Scientist: The target is an HTH marR-type domain-containing protein from Pseudonocardia.

Target sequence: MIRRLHQLHDSIWEKELGGVFTPPQFGVLATLAARPGIHQQKLCSLVALDSSTGSDVVNRLIRAGLIRRRRDEHDRRRYLLELTAKGRASLTETAPSVVEVNARLTRALPESDRAALLAHIDRILSEEPGR

Starting minibinder: SNREKLLRLLKKLEKALKKAGMHKEAKTVKKIRKGGGKDIRKISKILHKFQRKARRKLAKEKDPKKRRHLEKVIEILYYVFLVLLKSN

Backbone model:
């Protein structure tokens, strides 16, 4: 059930955003837009990526010029991540397609049922320890 | 709430669009705001068109004052899209 829903989301995502961003790449951009200047470990936790996969995604986005890394002024052993101007522009250019992905995923639901589904998902995710 | 934040940003966007000379778009944003900002899919498509128009105008605009007004429109749209993503 949930695996099939995830597969449907991936299929819709590929149609709307294939070749632009993967879901994890967009997740990193959107998270940094909401929380600029967070540590890479925190970012990986927020986007549910393990350290290795998260580092690969971050490095690819740095090479693309969409995010940058800088030392934390208050803890020089750690790095902070933030969007570049190019990253902010790419986010706003792709955001409508992501809205469309979610709208298409739930298109069979009346708005009240869609809102209830999202609220239930939020509740389920909020009960997860360490999240 | 995300709805309240969206409506505040739409009010700022309406004002910025007027200052940028995008009066037709400002009227559309006013209608969206008065309607309560509920149809996220429709709002996203409309505002994406306004973003593209503002960027095209900025690419051609040489007057520093007019450029600054267009840059403000694009900046506010960035934050509007962040709220739309959270509300989705």

All effects on binding, like the structures, are computed rather than measured.

The first candidate is K45D/Q51Y/L82E/N88K. Binder K45 forms a salt bridge with target E100, Q51 hydrogen-bonds to target T92, L82 rests on target A33, and N88 meets target V99 and N102. What happens?

Colleague: The set is predicted to be severely damaging. No reliable binding arrangement emerges, and no single replacement can be blamed. The starting design remains our reference, the best so far, on which each candidate builds.

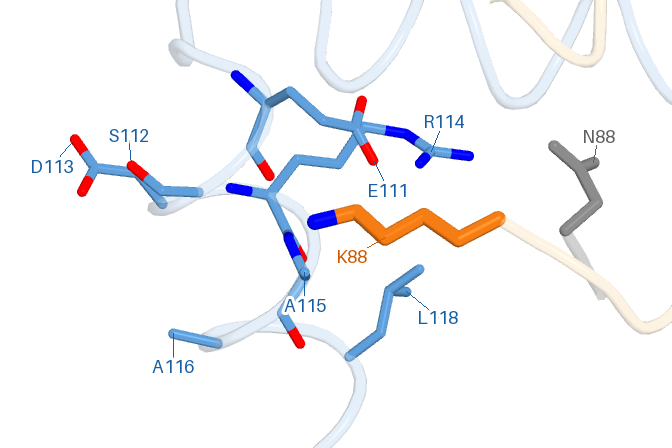
N88K overlaid on the reference pose near target R114 and L118, with the old side chain gray, the new orange and target residues blue. These views use one predicted model apiece and draw its polar contacts as dashes; a bond that most other predictions lack is treated as absent in the text.

Scientist: What about R3K, where the binder's arginine has no stable target contact?

Colleague: It is predicted to be tolerated, without gain, so the reference stays. Lysine likewise finds no partner and preserves the charge.

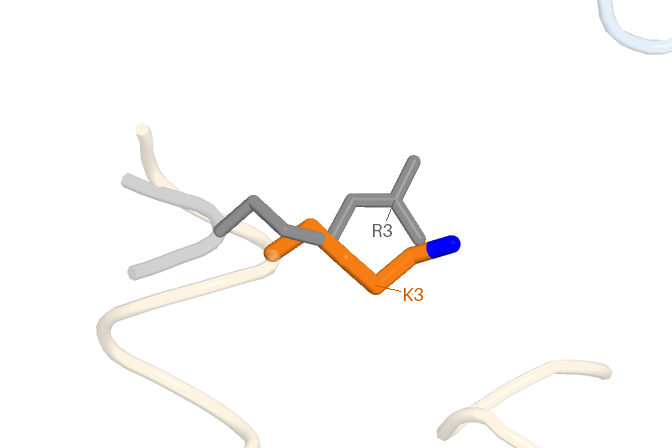
R3K, with no target residue near enough to draw.

Scientist: Next is S44P/R55L/Y78F/L85A. On the target, S44 touches V99, R55 engages T92 and E93, Y78 lies against R88, L91 and T92, and L85 covers F26, A95 and V98.

Colleague: Together they are predicted to be highly damaging, leaving no dependable pose. Proline may disrupt the binder's third helix and alanine may sacrifice hydrophobic packing, but neither is tested alone here.

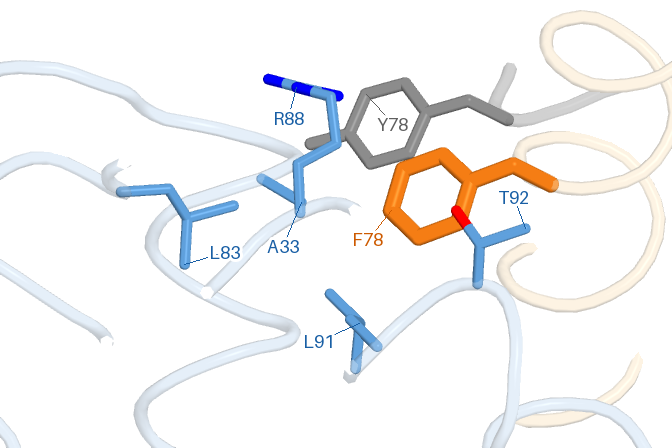
Y78F beside target R88, L91 and T92.

Scientist: And Q51N, shortening the side chain that hydrogen-bonds to target T92?

Colleague: That is predicted to be advantageous and becomes the reference. Asparagine simply rests against T92, while binder H48 gains a hydrogen bond to the target's E93 backbone and S44 reaches target P96. Some other contacts lapse, but the shorter side chain may let the helix settle better.

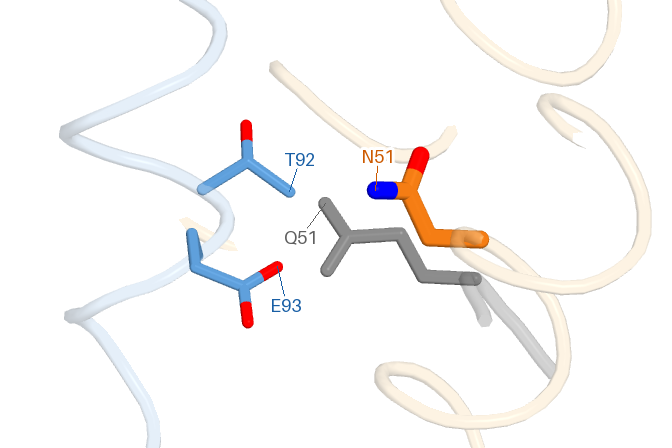
Q51N near target T92 and E93.

Scientist: In R52K/L85I, the arginine only grazes target E93, and the leucine sits on target F26, A95 and V98.

Colleague: The pair is predicted to be tolerated, leaving the reference unchanged. Both new residues keep those contacts, probably because charge and hydrophobic bulk are conserved.

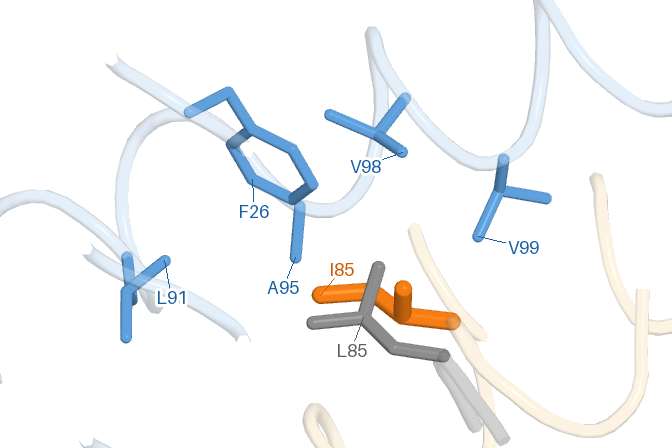
L85I facing target F26, A95 and V98.

Scientist: How about R41Y/K45I/L82V/L85Y? On the target, R41 pairs with E100 and touches A103, K45 brushes E100, L82 meets A33, and L85 occupies the F26 patch.

Colleague: This combination is predicted to be severely damaging, with no convincing pose. Losing the salt bridge or crowding the patch with tyrosine could each contribute.

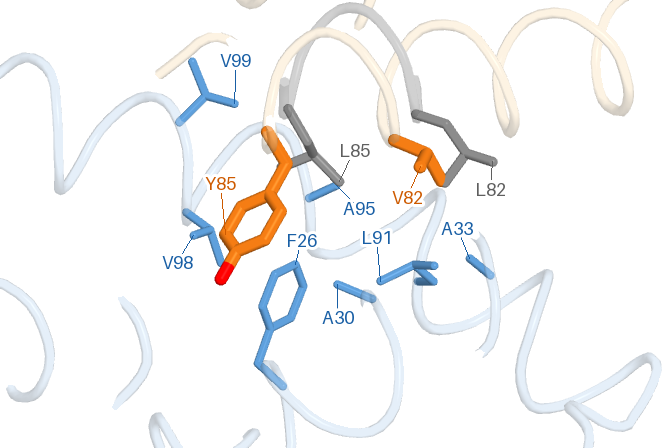
L85Y and L82V near target F26, A33 and A95.

Scientist: Then H48R/Y79K. H48 hydrogen-bonds to target E93 and leans on it and P96, while Y79 has no lasting partner.

Colleague: The pair is predicted to be advantageous, and we carry both forward. R48 keeps the backbone hydrogen bond and the packing, while binder K45 and R52 form salt bridges with target E100 and E93. Positive charge plausibly suits this acidic stretch, though K79 could help without touching the target.

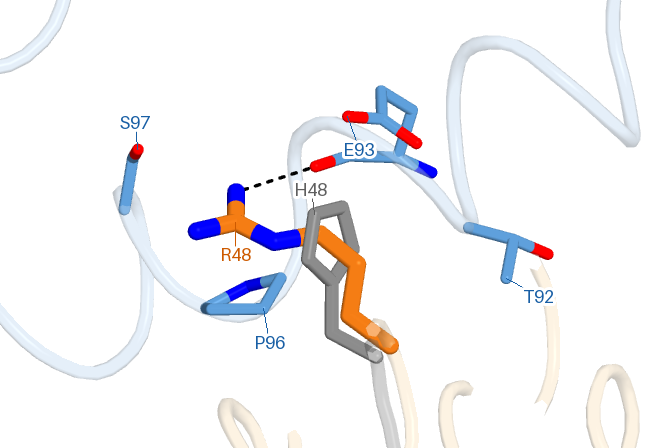
H48R beside target E93, P96 and S97.

Scientist: What does R41F do? That arginine pairs with target E100 and touches A103, but lies near the target's positive R104.

Colleague: Even alone, it is predicted to be highly damaging. Phenylalanine meets target V99 instead, and binder I40 loses its contact there. The salt bridge apparently matters more than any repulsion from R104.

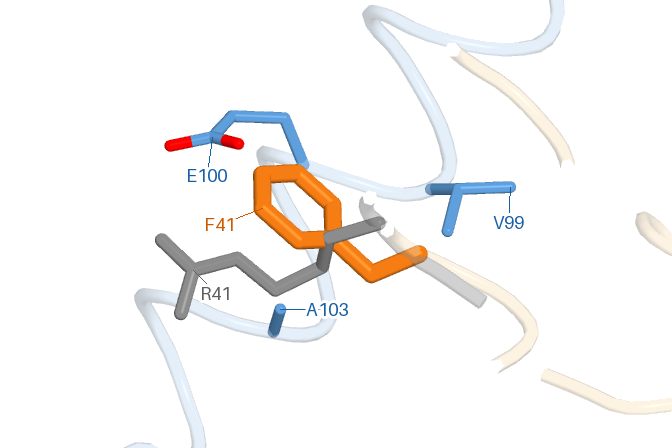
R41F near target V99, E100 and A103.

Scientist: Consider S44R/F81M. The serine touches target P96, and the phenylalanine covers target T92, A95 and P96.

Colleague: These are predicted to be severely damaging. R44 reaches target V99 and M81 shifts toward L91, while binder I40 and R41 lose packing. Arginine may be too bulky here, although its effect isn't isolated.

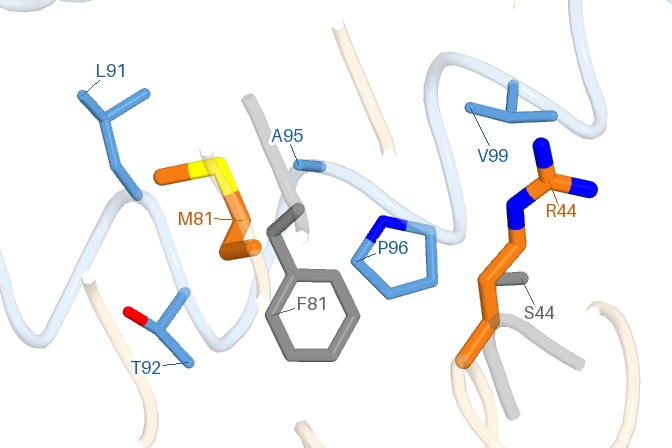
F81M and S44R near target A95, P96 and V99.

Scientist: And N88G? The binder's terminal asparagine hydrogen-bonds to the target's V99 backbone and touches V99 and N102.

Colleague: Glycine is predicted to be tolerated, with no improvement to keep. Its backbone hydrogen-bonds to N102, suggesting the side chain is dispensable.

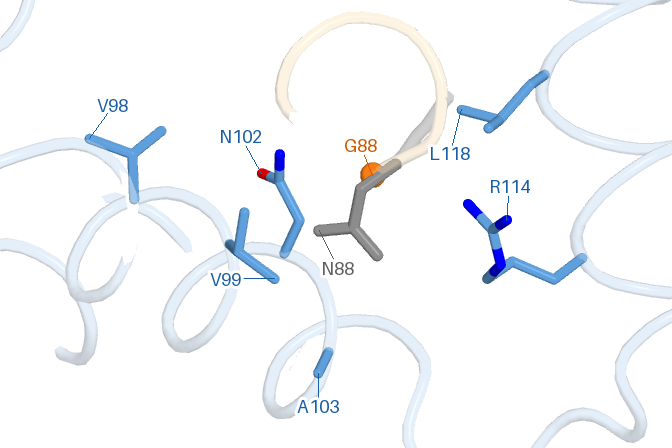
N88G near target V99 and N102.

Scientist: R55E reverses the charge of a residue resting on target A89.

Colleague: The reversal is predicted to be tolerated, and the reference stands. Glutamate hardly reaches A89, so that contact probably contributes little.

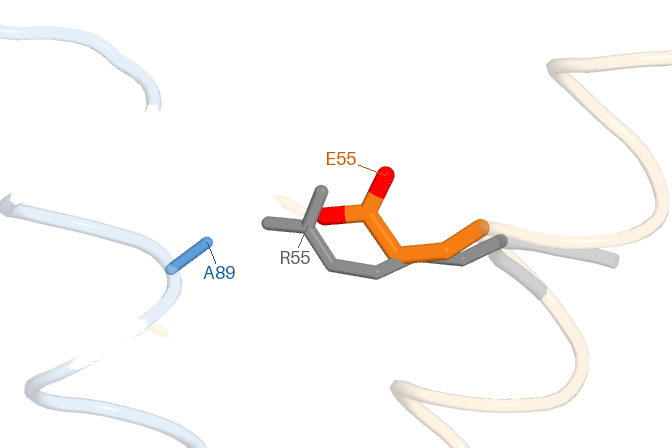
R55E beside target A89.

Scientist: What of K45F, where the lysine forms a salt bridge with target E100?

Colleague: It too is predicted to be tolerated, without displacing the reference. Phenylalanine only skims target P96. Binder R41 seems to be the partner that matters for E100.

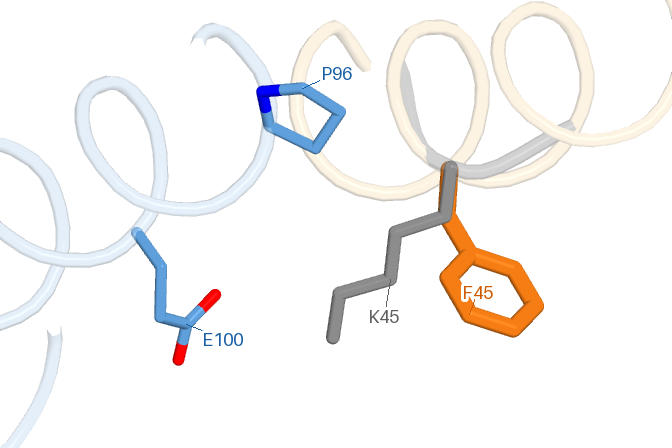
K45F near target P96 and E100.

Scientist: Now N51S/Y78E/L82D/L85I. On the target, N51 grazes T92, Y78 touches R88, L82 meets A33, and L85 contacts F26, L91, A95 and V98.

Colleague: Overall, the set is predicted to be tolerated but isn't adopted. E78 and D82 both form salt bridges with target R88, S51 still grazes T92, and I85 loses L91. The new charge pairs may offset lost packing.

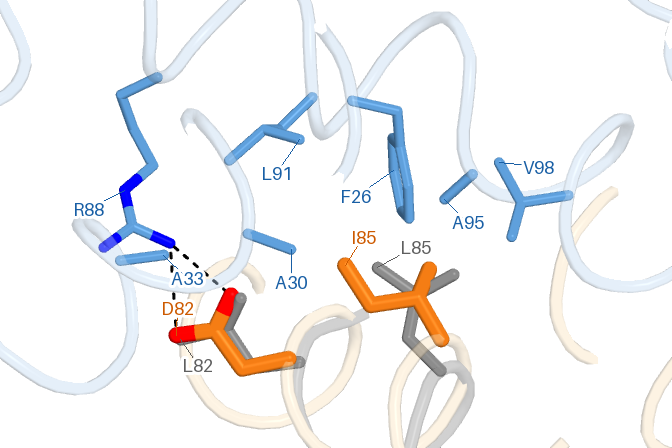
L85I and L82D near target F26, A33 and R88.

Scientist: Take K5E/S44A/F81A/L85I. K5 has no regular partner, S44 touches target P96, F81 spans target T92, A95 and P96, and L85 fills the F26 patch.

Colleague: This candidate is predicted to be advantageous and becomes the reference. On the target, A44 touches P96 and V99, A81 keeps only T92, and I85 holds F26 and A95, while E5 stays unengaged. Binder L47 now reaches T92, and R48 adds a salt bridge with E93 and a hydrogen bond to S97. Smaller side chains may permit a closer fit, but the credit belongs to the set.

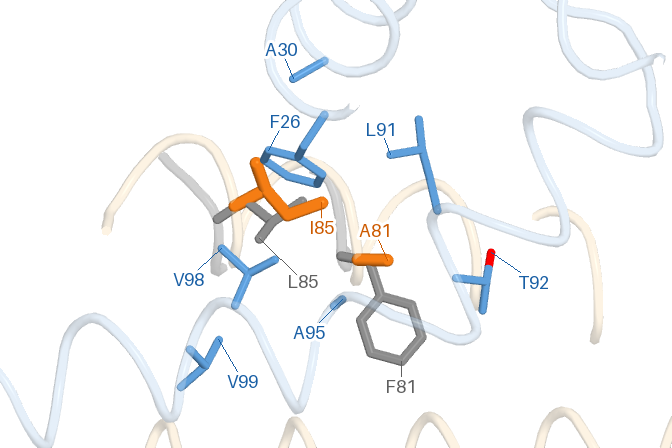
L85I and F81A near target F26, T92 and A95.

Scientist: What about I40G/R48M/Y78D/N88D? On the target, I40 touches V99, R48 engages E93, P96 and S97, Y78 meets R88 and L91, and N88 hydrogen-bonds to N102 and R114.

Colleague: They are predicted to be highly damaging. M48 retains packing but none of arginine's polar bonds, G40 and D88 scarcely touch the target, and D78 hydrogen-bonds to target T92. Losing the polar network at 48 is a plausible contributor.

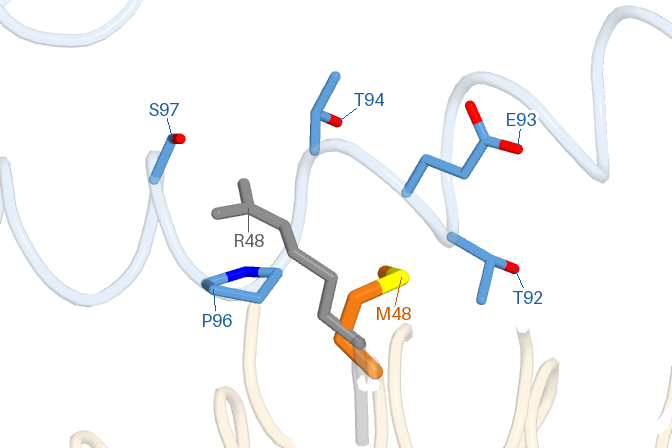
R48M beside target E93, P96 and S97.

Scientist: In R52K/I85A, the arginine pairs with target E93, and the isoleucine touches target F26 and A95.

Colleague: The pair is predicted to be damaging. K52 loses the salt bridge, and A85 keeps only F26. Either loss could matter, since lysine was tolerated when R52 had no such bridge.

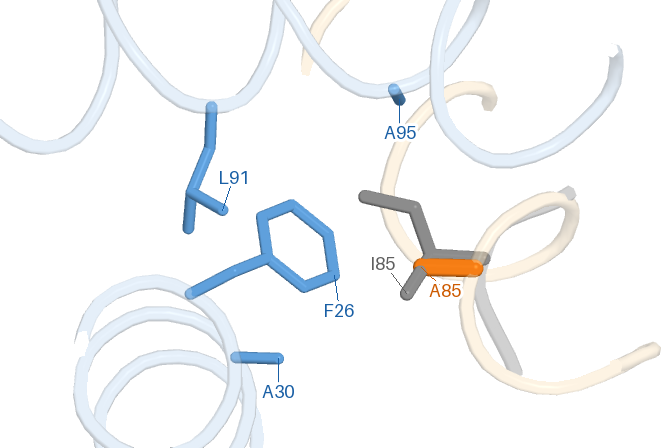
I85A facing target F26 and A95.

Scientist: And R48K, keeping the charge of the residue that engages target E93, P96 and S97?

Colleague: Lysine is predicted to be damaging, retaining only the P96 contact. Charge alone seems insufficient, as arginine's broad guanidinium group can donate hydrogen bonds in several directions.

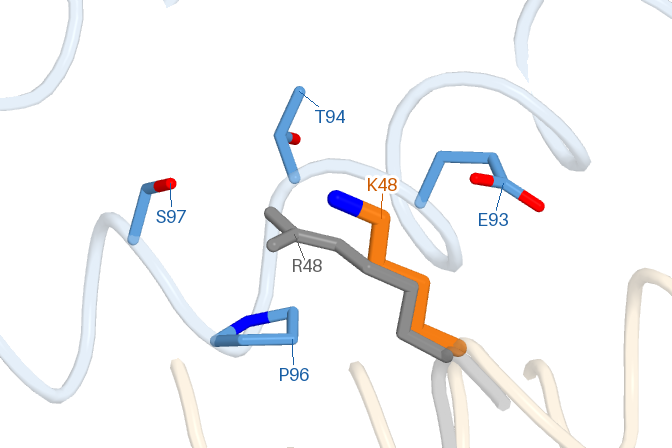
R48K near target E93, P96 and S97.

Scientist: Next, A81F/L82W/L84F/N88D. On the target, A81 touches T92, L82 meets A33, L84 brushes V99, and N88 bonds to N102 and R114.

Colleague: This set is predicted to be damaging. The rings meet target P96, V99 and A30, and D88 pairs with R114, but the binder shifts and R41 loses target E100. The combined bulk may push it out of place.

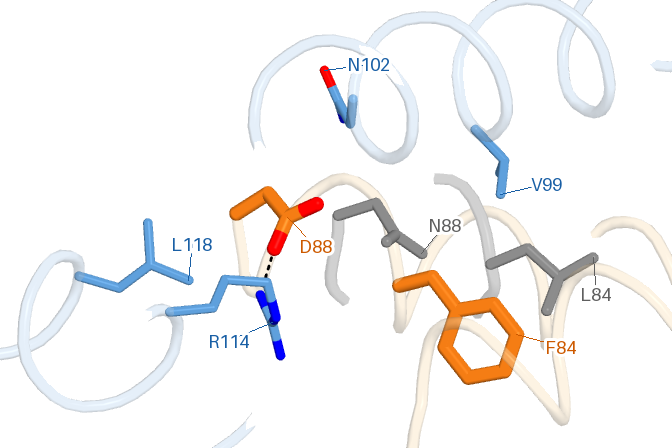
N88D and L84F near target V99, N102 and R114.

Scientist: What about A81L, enlarging the residue against target T92?

Colleague: Leucine is predicted to be tolerated, so the reference holds. It adds contact with target A95, but binder R48 loses its E93 salt bridge and S97 hydrogen bond, perhaps cancelling the gain.

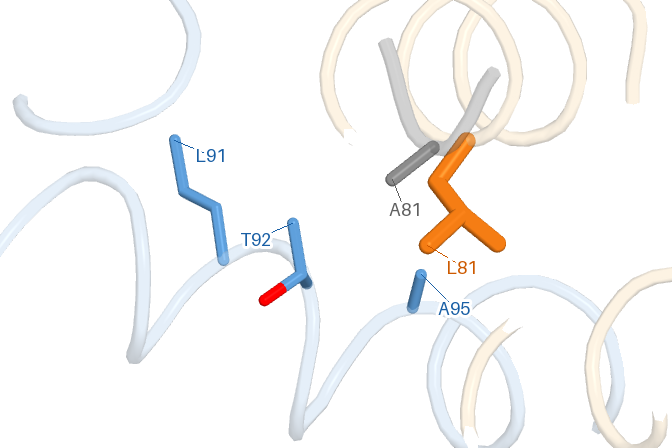
A81L beside target L91, T92 and A95.

Scientist: Which design is best overall?

Colleague: The one carrying K5E/S44A/H48R/Q51N/Y79K/F81A/L85I, predicted to be far better than the start, with a confidently modelled interface.

Its sequence is: SNREELLRLLKKLEKALKKAGMHKEAKTVKKIRKGGGKDIRKIAKILRKFNRKARRKLAKEKDPKKRRHLEKVIEILYKVALVLIKSN

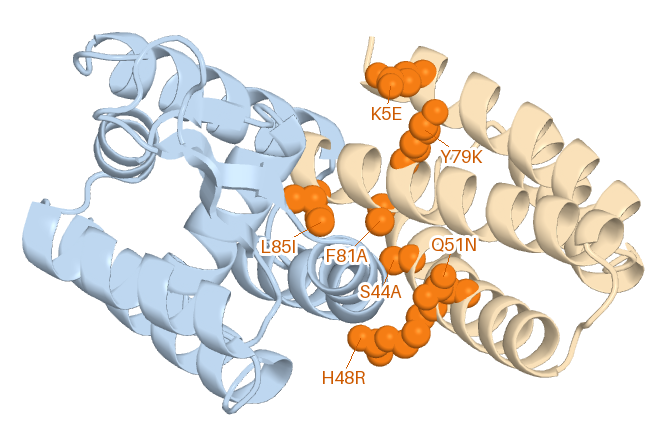
The final complex, with the target pale blue, the binder pale orange and side chains differing from the start as orange spheres.

Scientist: So what does this target want from a binder?

Colleague: The predictions favor the binder's third and fourth helices lying along the target helix around T92 to A103. Arginine at binder 41 pairs with target E100, and arginine at 48 engages E93 and S97, with R52 also pairing with E93. Between those charges, binder I40 and a small residue at 44 cover target V99 and P96, while L47 and N51 meet T92.

On the fourth helix, the predictions favor leucine or isoleucine at 85 against target F26 and A95, and alanine or leucine at 81. Binder 45, 55 and 88 are more forgiving, and 78 and 82 can together turn acidic beside target R88.

They disfavor phenylalanine at 41 and lysine at 48. With less certainty, because these come in combinations, they also disfavor proline or arginine at 44, methionine at 48, alanine or tyrosine at 85, and several added aromatic rings on the fourth helix.